Fitting a nanobody to the helical face of an anti-sigma factor antagonist

The site on this anti-sigma factor antagonist from Geodermatophilaceae posed a problem of mixed chemistry. Its helices set leucines and valines beside histidines, glutamines and a glutamate, so a binder had to cover greasy surface without leaving polar groups buried and unpartnered. All structures and binding changes here were computed, and none was measured in the lab.

Target sequence: MTATWTGPPPPELIFVTTERAAAGCRVSVVGEVDCSTAPRLTESIDAVLATGPAELVVDLAGVSFLDSAGLHALVTAHGRAEQQGIRMRVLVGTRAVLRPIQVTGLEAVLGVEYVEPGAGSPA

Starting nanobody: EVQLAESGGGLVEPGGSLRLSCAASGRTFFIYPMGWGRQAPGKQRELVATITYSGRAYYVDSVKGRFTISRDNAKNTVYLQMNSLKPEDTAVYYCNALSFDESDKLLLSWGQGTQVTVSS

Predicted structure:
């Protein structure tokens, strides 16, 4: 009766999709970015960087939480993109994600743009 | 851990120039930004300039065109050239470095600060 622990492990708290165009790529993330999920974001970004796009947009508009592991992933991704001459921008959709980036002084470095939920393409 | 040592502060007349230096030692992540902040009397510390490992620089509006940040990766040193100094630039200037430990814990390191005073 107490064997109910045989259920599947908790689902991943992150969903990452990639969209490609001729001049650039967008990596979109939904969920929470923390120490358990940040490696998947990094893997997706590295795969995109290996294709050599002119621009990378990391779309965090669907992200509800970002901790220091998520910041580490973004800073690392930015450094790798810059070494390859790839312009990186980051879209954020909540203040819970924007604030950690702001208090560390990374808003300008990461090219952060605040996008209201449901607003469509950033300007 | 990263240790930061600033130098180059002093007293200067309005319109003058100073060059700050900050040597970093210890565990340094070369792909991470480094920079300068300042804290004027009675105010919160503000970021002034940030530079990436590859040399891309960012500035707050109040210093654009007057301050230049640069870095020498071989020496683990970051510099701030401050020209056309104004009394409003009077502050303690702190070098900073952003890094992460093996557990992805954020380590925001600040130096001890160097005083810059701009007055007639």
């Amino acid at each position: 009766m107490t064997a109910t622990w045989t259920g599947p492990p908790p689902p991943e708290l992150i969903f990452v999709t990639t969209e490609r165009a001729a001049a650039g790529c967008r990596v979109s993330v939904v969920g929470e970015v923390d120490c358990s999920t940040a490696p998947r974001l990094t893997e997706s970004i590295d795969a995109v960087l290996a294709t050599g796009p002119a621009e990378l947009v990391v779309d965090l508009a669907g992200v509800s939480f970002l901790d220091s592991a998520g910041l580490h992933a973004l800073v690392t991704a930015h450094g790798r993109a810059e070494q390859q001459g790839i312009r990186m921008r980051v879209l954020v959709g909540t203040r819970a994600v924007l604030r950690p980036i702001q208090v560390t002084g990374l808003e300008a470095v990461l090219g952060v743009e605040y996008v209201e939920p449901g607003a469509g393409s950033p300007a | 851990e990263v240790q930061l040592a600033e130098s180059g502060g002093g007293l200067v007349e309005p319109g003058g120039s100073l060059r700050l230096s900050c040597a970093a030692s210890g565990r340094t992540f070369f792909i991470y930004p480094m920079g300068w902040g300042r804290q004027a009397p009675g105010k919160q510390r503000e970021l002034v300039a940030t530079i990436t490992y590859s040399g891309r620089a960012y500035y707050v509006d109040s210093v654009k065109g007057r301050f230049t940040i640069s870095r020498d990766n071989a020496k683990n040193t970051v510099y701030l050239q401050m020209n056309s100094l104004k009394p409003e630039d009077t502050a303690v200037y702190y070098c900073n470095a952003l890094s992460f430990d093996e557990s992805d814990k954020l380590l925001l390191s600040w130096g001890q600060g160097t005083q810059v005073t701009v007055s007639s």

Numbering runs sequentially along each chain, without an antibody scheme. At the start, the binder's CDR1 met target H72 and V75, CDR2 reached E82, A108 and V109, and CDR3 stretched from S68 to T104 and L106. Each round altered the best design so far, called the parent.

Round 1. Y32D weakened binding, going by the prediction. In CDR1, Y32 had hydrogen-bonded to target H72 and rested against V75. The variant could not be placed reliably on the target, but a short, charged aspartate is plausibly a poor cover for a valine. The starting design remained the parent.

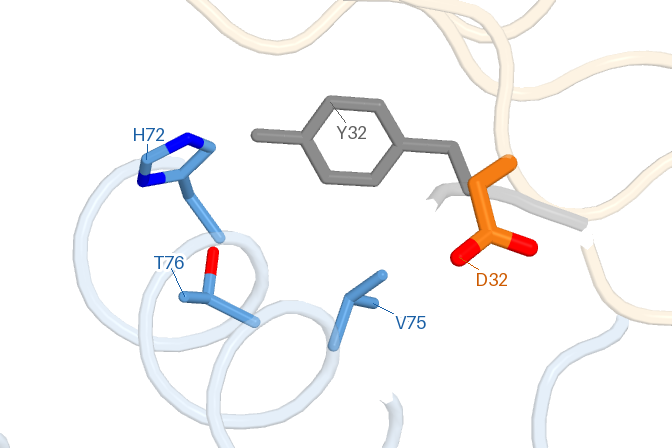
Y32D near target H72, V75 and T76, with the old side chain gray, the new one orange and target residues blue. The close-ups each come from a single predicted structure, whose polar contacts are dashed; the text follows the consensus of the predictions, so the two can differ.

Round 2. Predicted affinity for Y32F+Y58D+L98G went down. Besides altering Y32, this changed CDR2's Y58, which lay against target A108 and V109, and CDR3's L98, which touched target L106. No trustworthy binding arrangement emerged. Losing nonpolar surface may have hurt, though no single substitution could be blamed, and none was kept.

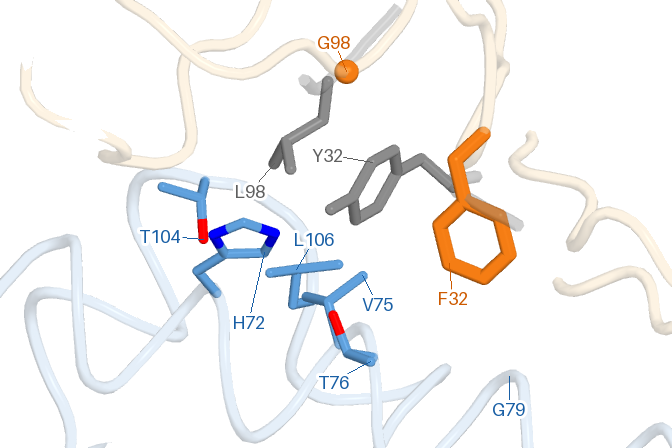
Y32F and L98G laid onto the earlier design's pose, near target H72, V75, T104 and L106.

Round 3. For I31V+Y58W+F100L, modelled binding deteriorated. In CDR1, I31 had only grazed target T76, G79 and Q83, while CDR3's F100 sat against L71 and H72. The variant's position was too uncertain to separate these changes from the larger ring at 58, and it was dropped.

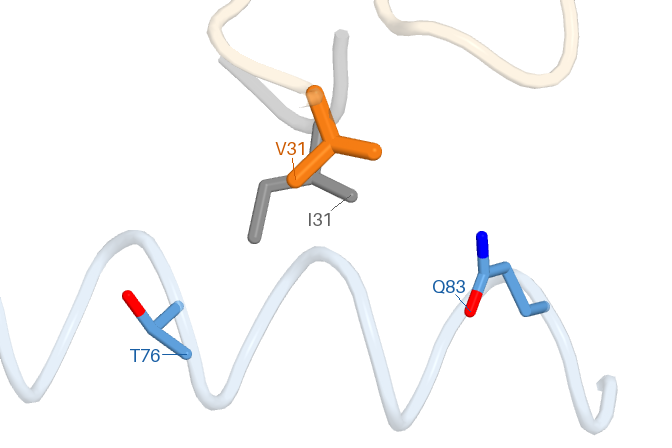
I31V laid onto the earlier design's pose, near target T76 and Q83.

Round 4. With Y58W alone, the binder's predicted hold loosened. Tyrosine had covered target A108 and V109, whereas the tryptophan variant found no dependable placement. The bulkier indole may fit that patch poorly, and Y58 stayed.

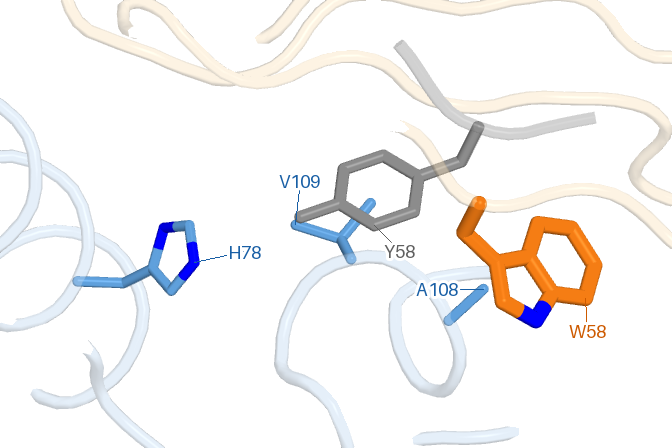
Y58W beside target H78, A108 and V109.

Round 5. The computed outlook for T52Y was negative. CDR2's T52 had nestled against target H78 and E82 and hydrogen-bonded to the glutamate. The model could not settle the variant on the target, perhaps because a long aromatic side chain crowded a spot that suited a compact, branched one. The parent was unchanged.

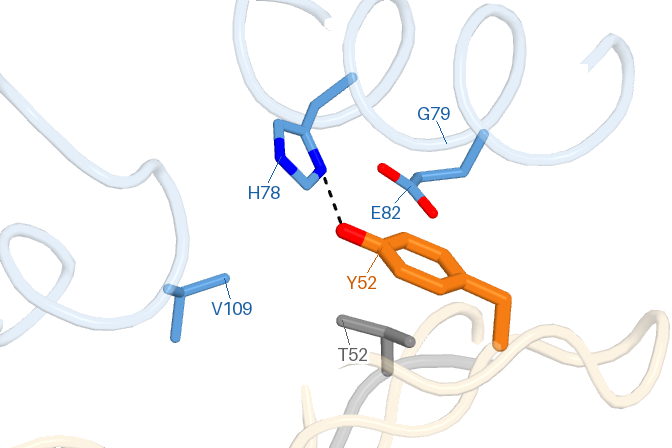
T52Y among target H78, G79, E82 and V109.

Round 6. T28I was predicted to strengthen binding. Neither residue at this CDR1 position touched the target consistently, so direct contacts did not explain the gain. Elsewhere, binder L108 picked up target T104, while binder D104 lost its contacts with S68, A69 and H72. This variant became the parent.

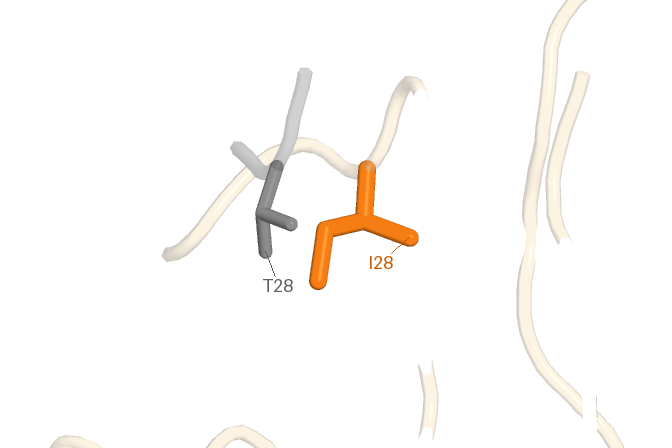
T28I, with no target residue close enough to draw.

Round 7. Predicted affinity for Y32F went up. Removing the hydroxyl ended the hydrogen bond to target H72, and the ring left that histidine while staying against V75. In this setting the nonpolar contact apparently mattered more than the hydrogen bond. F32 joined I28 in the parent.

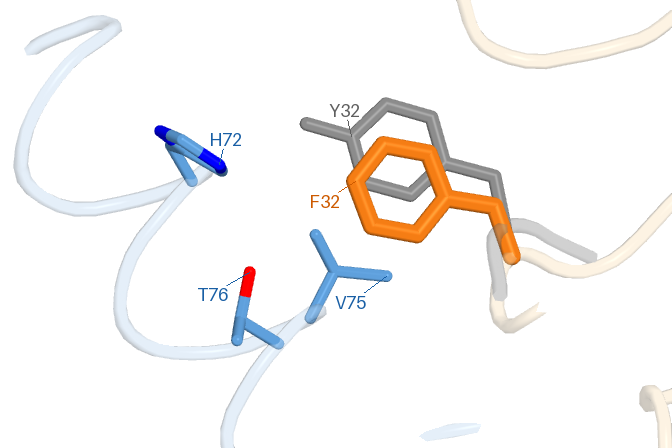
Y32F near target H72, V75 and T76.

Round 8. For E102L, binding was expected to deteriorate. This CDR3 position had no lasting target contact before or after. Binder T52 lost its contact with target V109, and binder R56 moved away from the like-charged R87. These distant shifts offered no clear explanation, and E102 was retained.

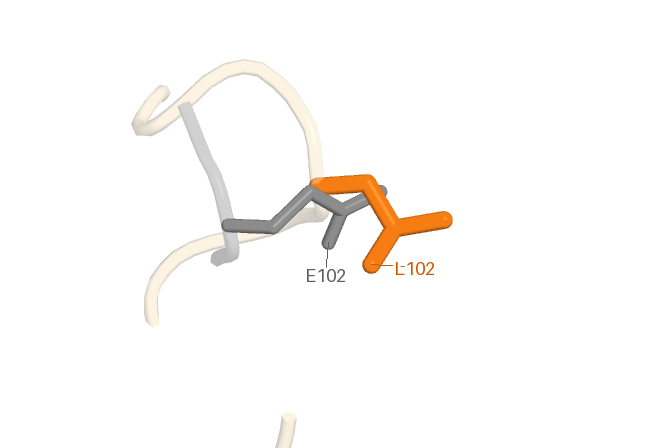
E102L, with no target residue within drawing range.

Round 9. With F32Y+F100Y+L108F, the modelled hold loosened sharply. The original residues had touched target V75, H72 and T104, respectively. Adding hydroxyls at 32 and 100 and a ring at 108 left no credible placement, so the cost could not be divided among them. All were discarded.

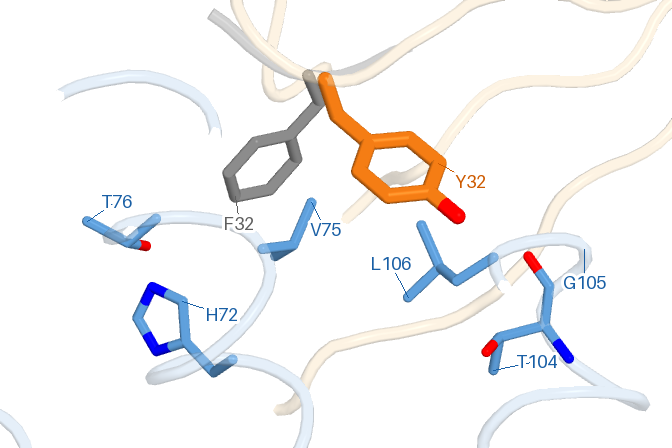
F32Y laid onto the earlier design's pose, near target H72, V75, T76 and L106.

Round 10. P33L had a strongly negative computed outlook. In CDR1, proline had touched target V109, and leucine reached both V109 and target L106. However, binder T50 lost V109, and binder T52 lost its hold on E82, including the hydrogen bond. The extra contact seemed to come at CDR2's expense in this parent, which kept P33.

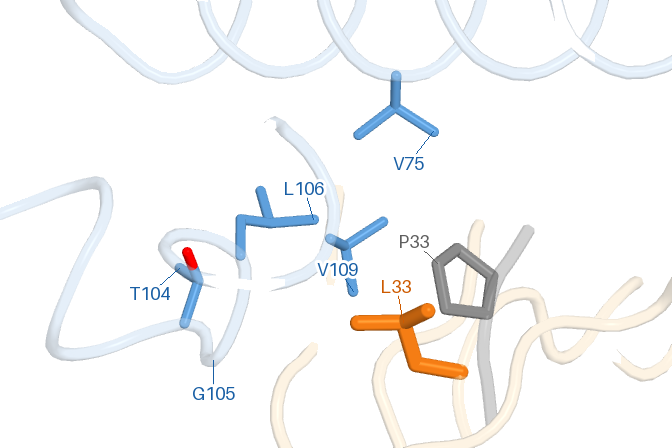
P33L near target V75, L106 and V109.

Round 11. R56W, by the model's estimate, greatly weakened binding. CDR2's R56 had sat near target R87, a pairing of like charges that might seem worth removing. Yet the tryptophan variant had no convincing position on the target. A flexible, charged side chain may suit this polar edge, near E82, better than a bulky ring. R56 stayed.

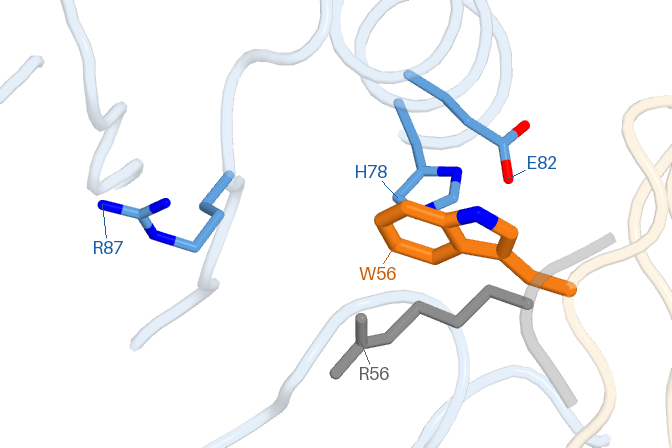
R56W near target H78, E82 and R87.

Round 12. Predicted affinity for T50P+Y58F+F100L went down. Each new residue kept its predecessor's partners: CDR2's P50 met target V109, F58 met A108 and V109, and L100 met H72. Binder L106 gained target V75, while binder S54 stopped leaning on E82. Such similar contacts did little to explain the decline, and the set was dropped.

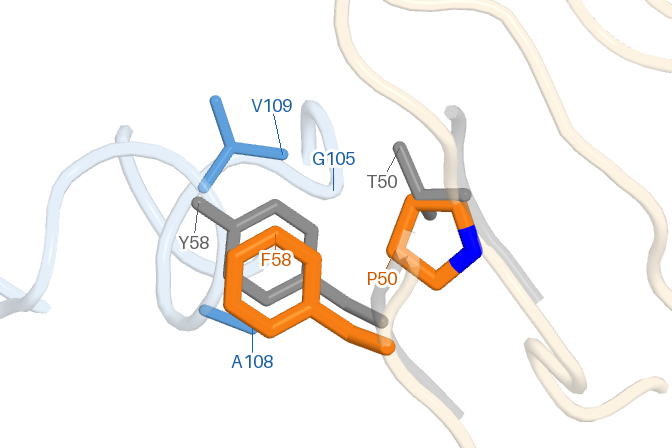
Y58F and T50P beside target G105, A108 and V109.

Round 13. For F32Y+P33L+T52I, modelled binding improved. Y32 kept target V75, added G79, and hydrogen-bonded to H78 and the G79 backbone. L33 sat against target L106, where proline had met V109. I52 still touched E82 and V109 but could not replace threonine's hydrogen bond. Binder R56, now away from R87, formed a salt bridge with E82, plausibly making up for it.

In CDR3, F100 added target V75, and D104 gained a backbone hydrogen bond to H72. Meanwhile, binder T50 lost V109, and binder L106 lost a backbone bond to S68. The substitutions were carried forward together.

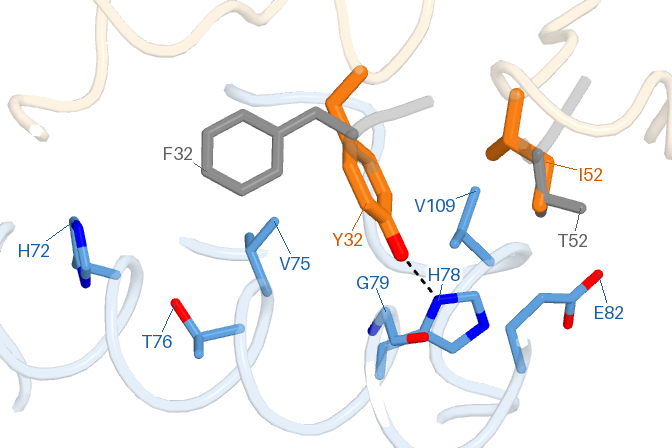
F32Y and T52I among target V75, H78, G79, E82 and V109.

Round 14. With Y32F in this new parent, the predicted hold loosened greatly. Phenylalanine could not bond to target H78 or G79 and instead lay against V75, L106 and V109. Binder L33 lost target L106, framework residue L47 lost G105, and binder D104 lost its backbone bond to H72. The same substitution had helped in round 7, suggesting that the hydroxyl paid off once it could reach H78 and G79. Y32 stayed.

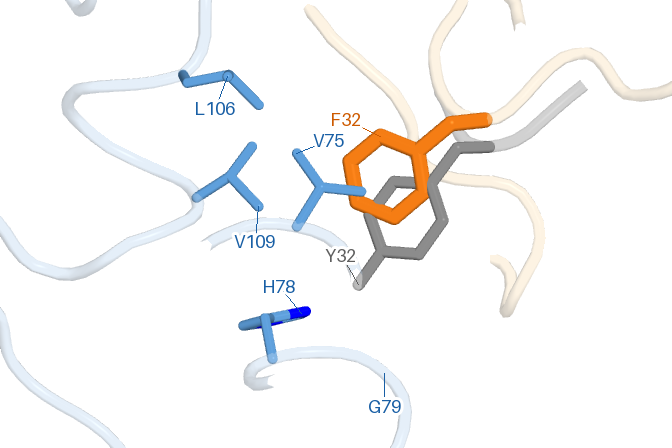
Y32F among target V75, H78, G79, L106 and V109.

Round 15. The computed outlook for I52T was strongly negative. Threonine kept target V109 but lost contact with E82 and did not recover its old hydrogen bond. Binder Y32 also let go of G79, and binder D104 lost a hydrogen bond to H72. Together with round 10, this suggested that L33 needed isoleucine at 52, so I52 stayed.

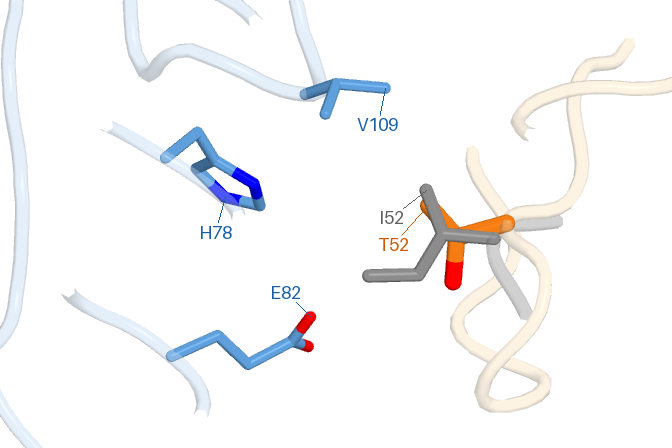
I52T beside target H78, E82 and V109.

Round 16. L98Q+F100V+L108S was predicted to weaken binding severely. These CDR3 residues had covered target L106, H72 and V75, and T104, respectively. No reliable complex emerged. Making the leucines polar and shrinking the phenylalanine probably stripped away useful nonpolar surface, though their separate effects were unknown. The parent stood.

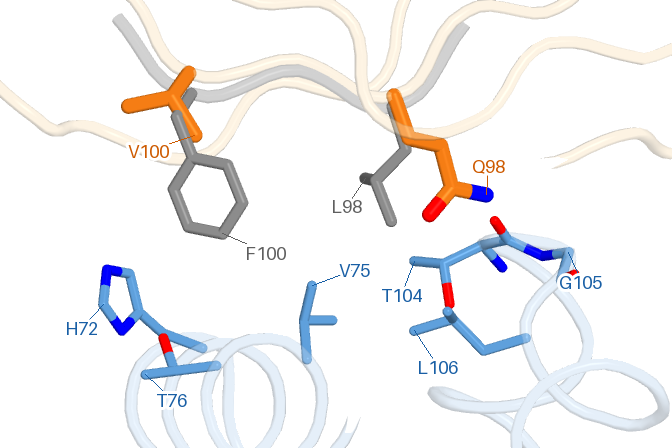
F100V and L98Q laid onto the earlier design's pose, near target H72, V75, T104 and L106.

The best design came from round 13 and differed from the start by T28I+P33L+T52I. It was predicted to bind far better than the starting nanobody, with a confidently modelled interface.

Final sequence: EVQLAESGGGLVEPGGSLRLSCAASGRIFFIYLMGWGRQAPGKQRELVATIIYSGRAYYVDSVKGRFTISRDNAKNTVYLQMNSLKPEDTAVYYCNALSFDESDKLLLSWGQGTQVTVSS

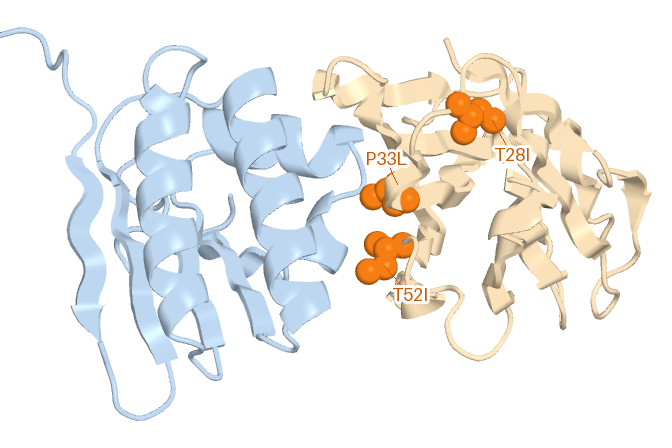
The final complex, with the target pale blue, the binder pale orange and side chains that differ from the start as orange spheres.

For this target, the predictions favor broad nonpolar coverage with well-placed polar partners. At the center, they favor binder Y32, L33 and I52 as a set: a ring on target V75 with a hydroxyl reaching H78 and G79, a leucine on target L106, and a compact, branched hydrophobe against E82 and V109. Binder S54 and R56 supply a hydrogen bond and a positive charge for target E82, while Y58 covers A108 and V109. I28 was also favored, without a direct contact to explain it.

In CDR3, the favored design keeps hydrophobic L98, F100, L106 and L108 over target L106, H72, V75, L71 and T104, with binder D104 hydrogen-bonding to H72. The support here comes from contacts and combined substitutions.

The predictions argue against aspartate at 32, tyrosine at 52, tryptophan at 56 or 58, leucine at 102, and making several CDR3 hydrophobes smaller or more polar at once. They also caution against judging positions 32, 33 and 52 separately, since the preferred residue depended on its neighbors.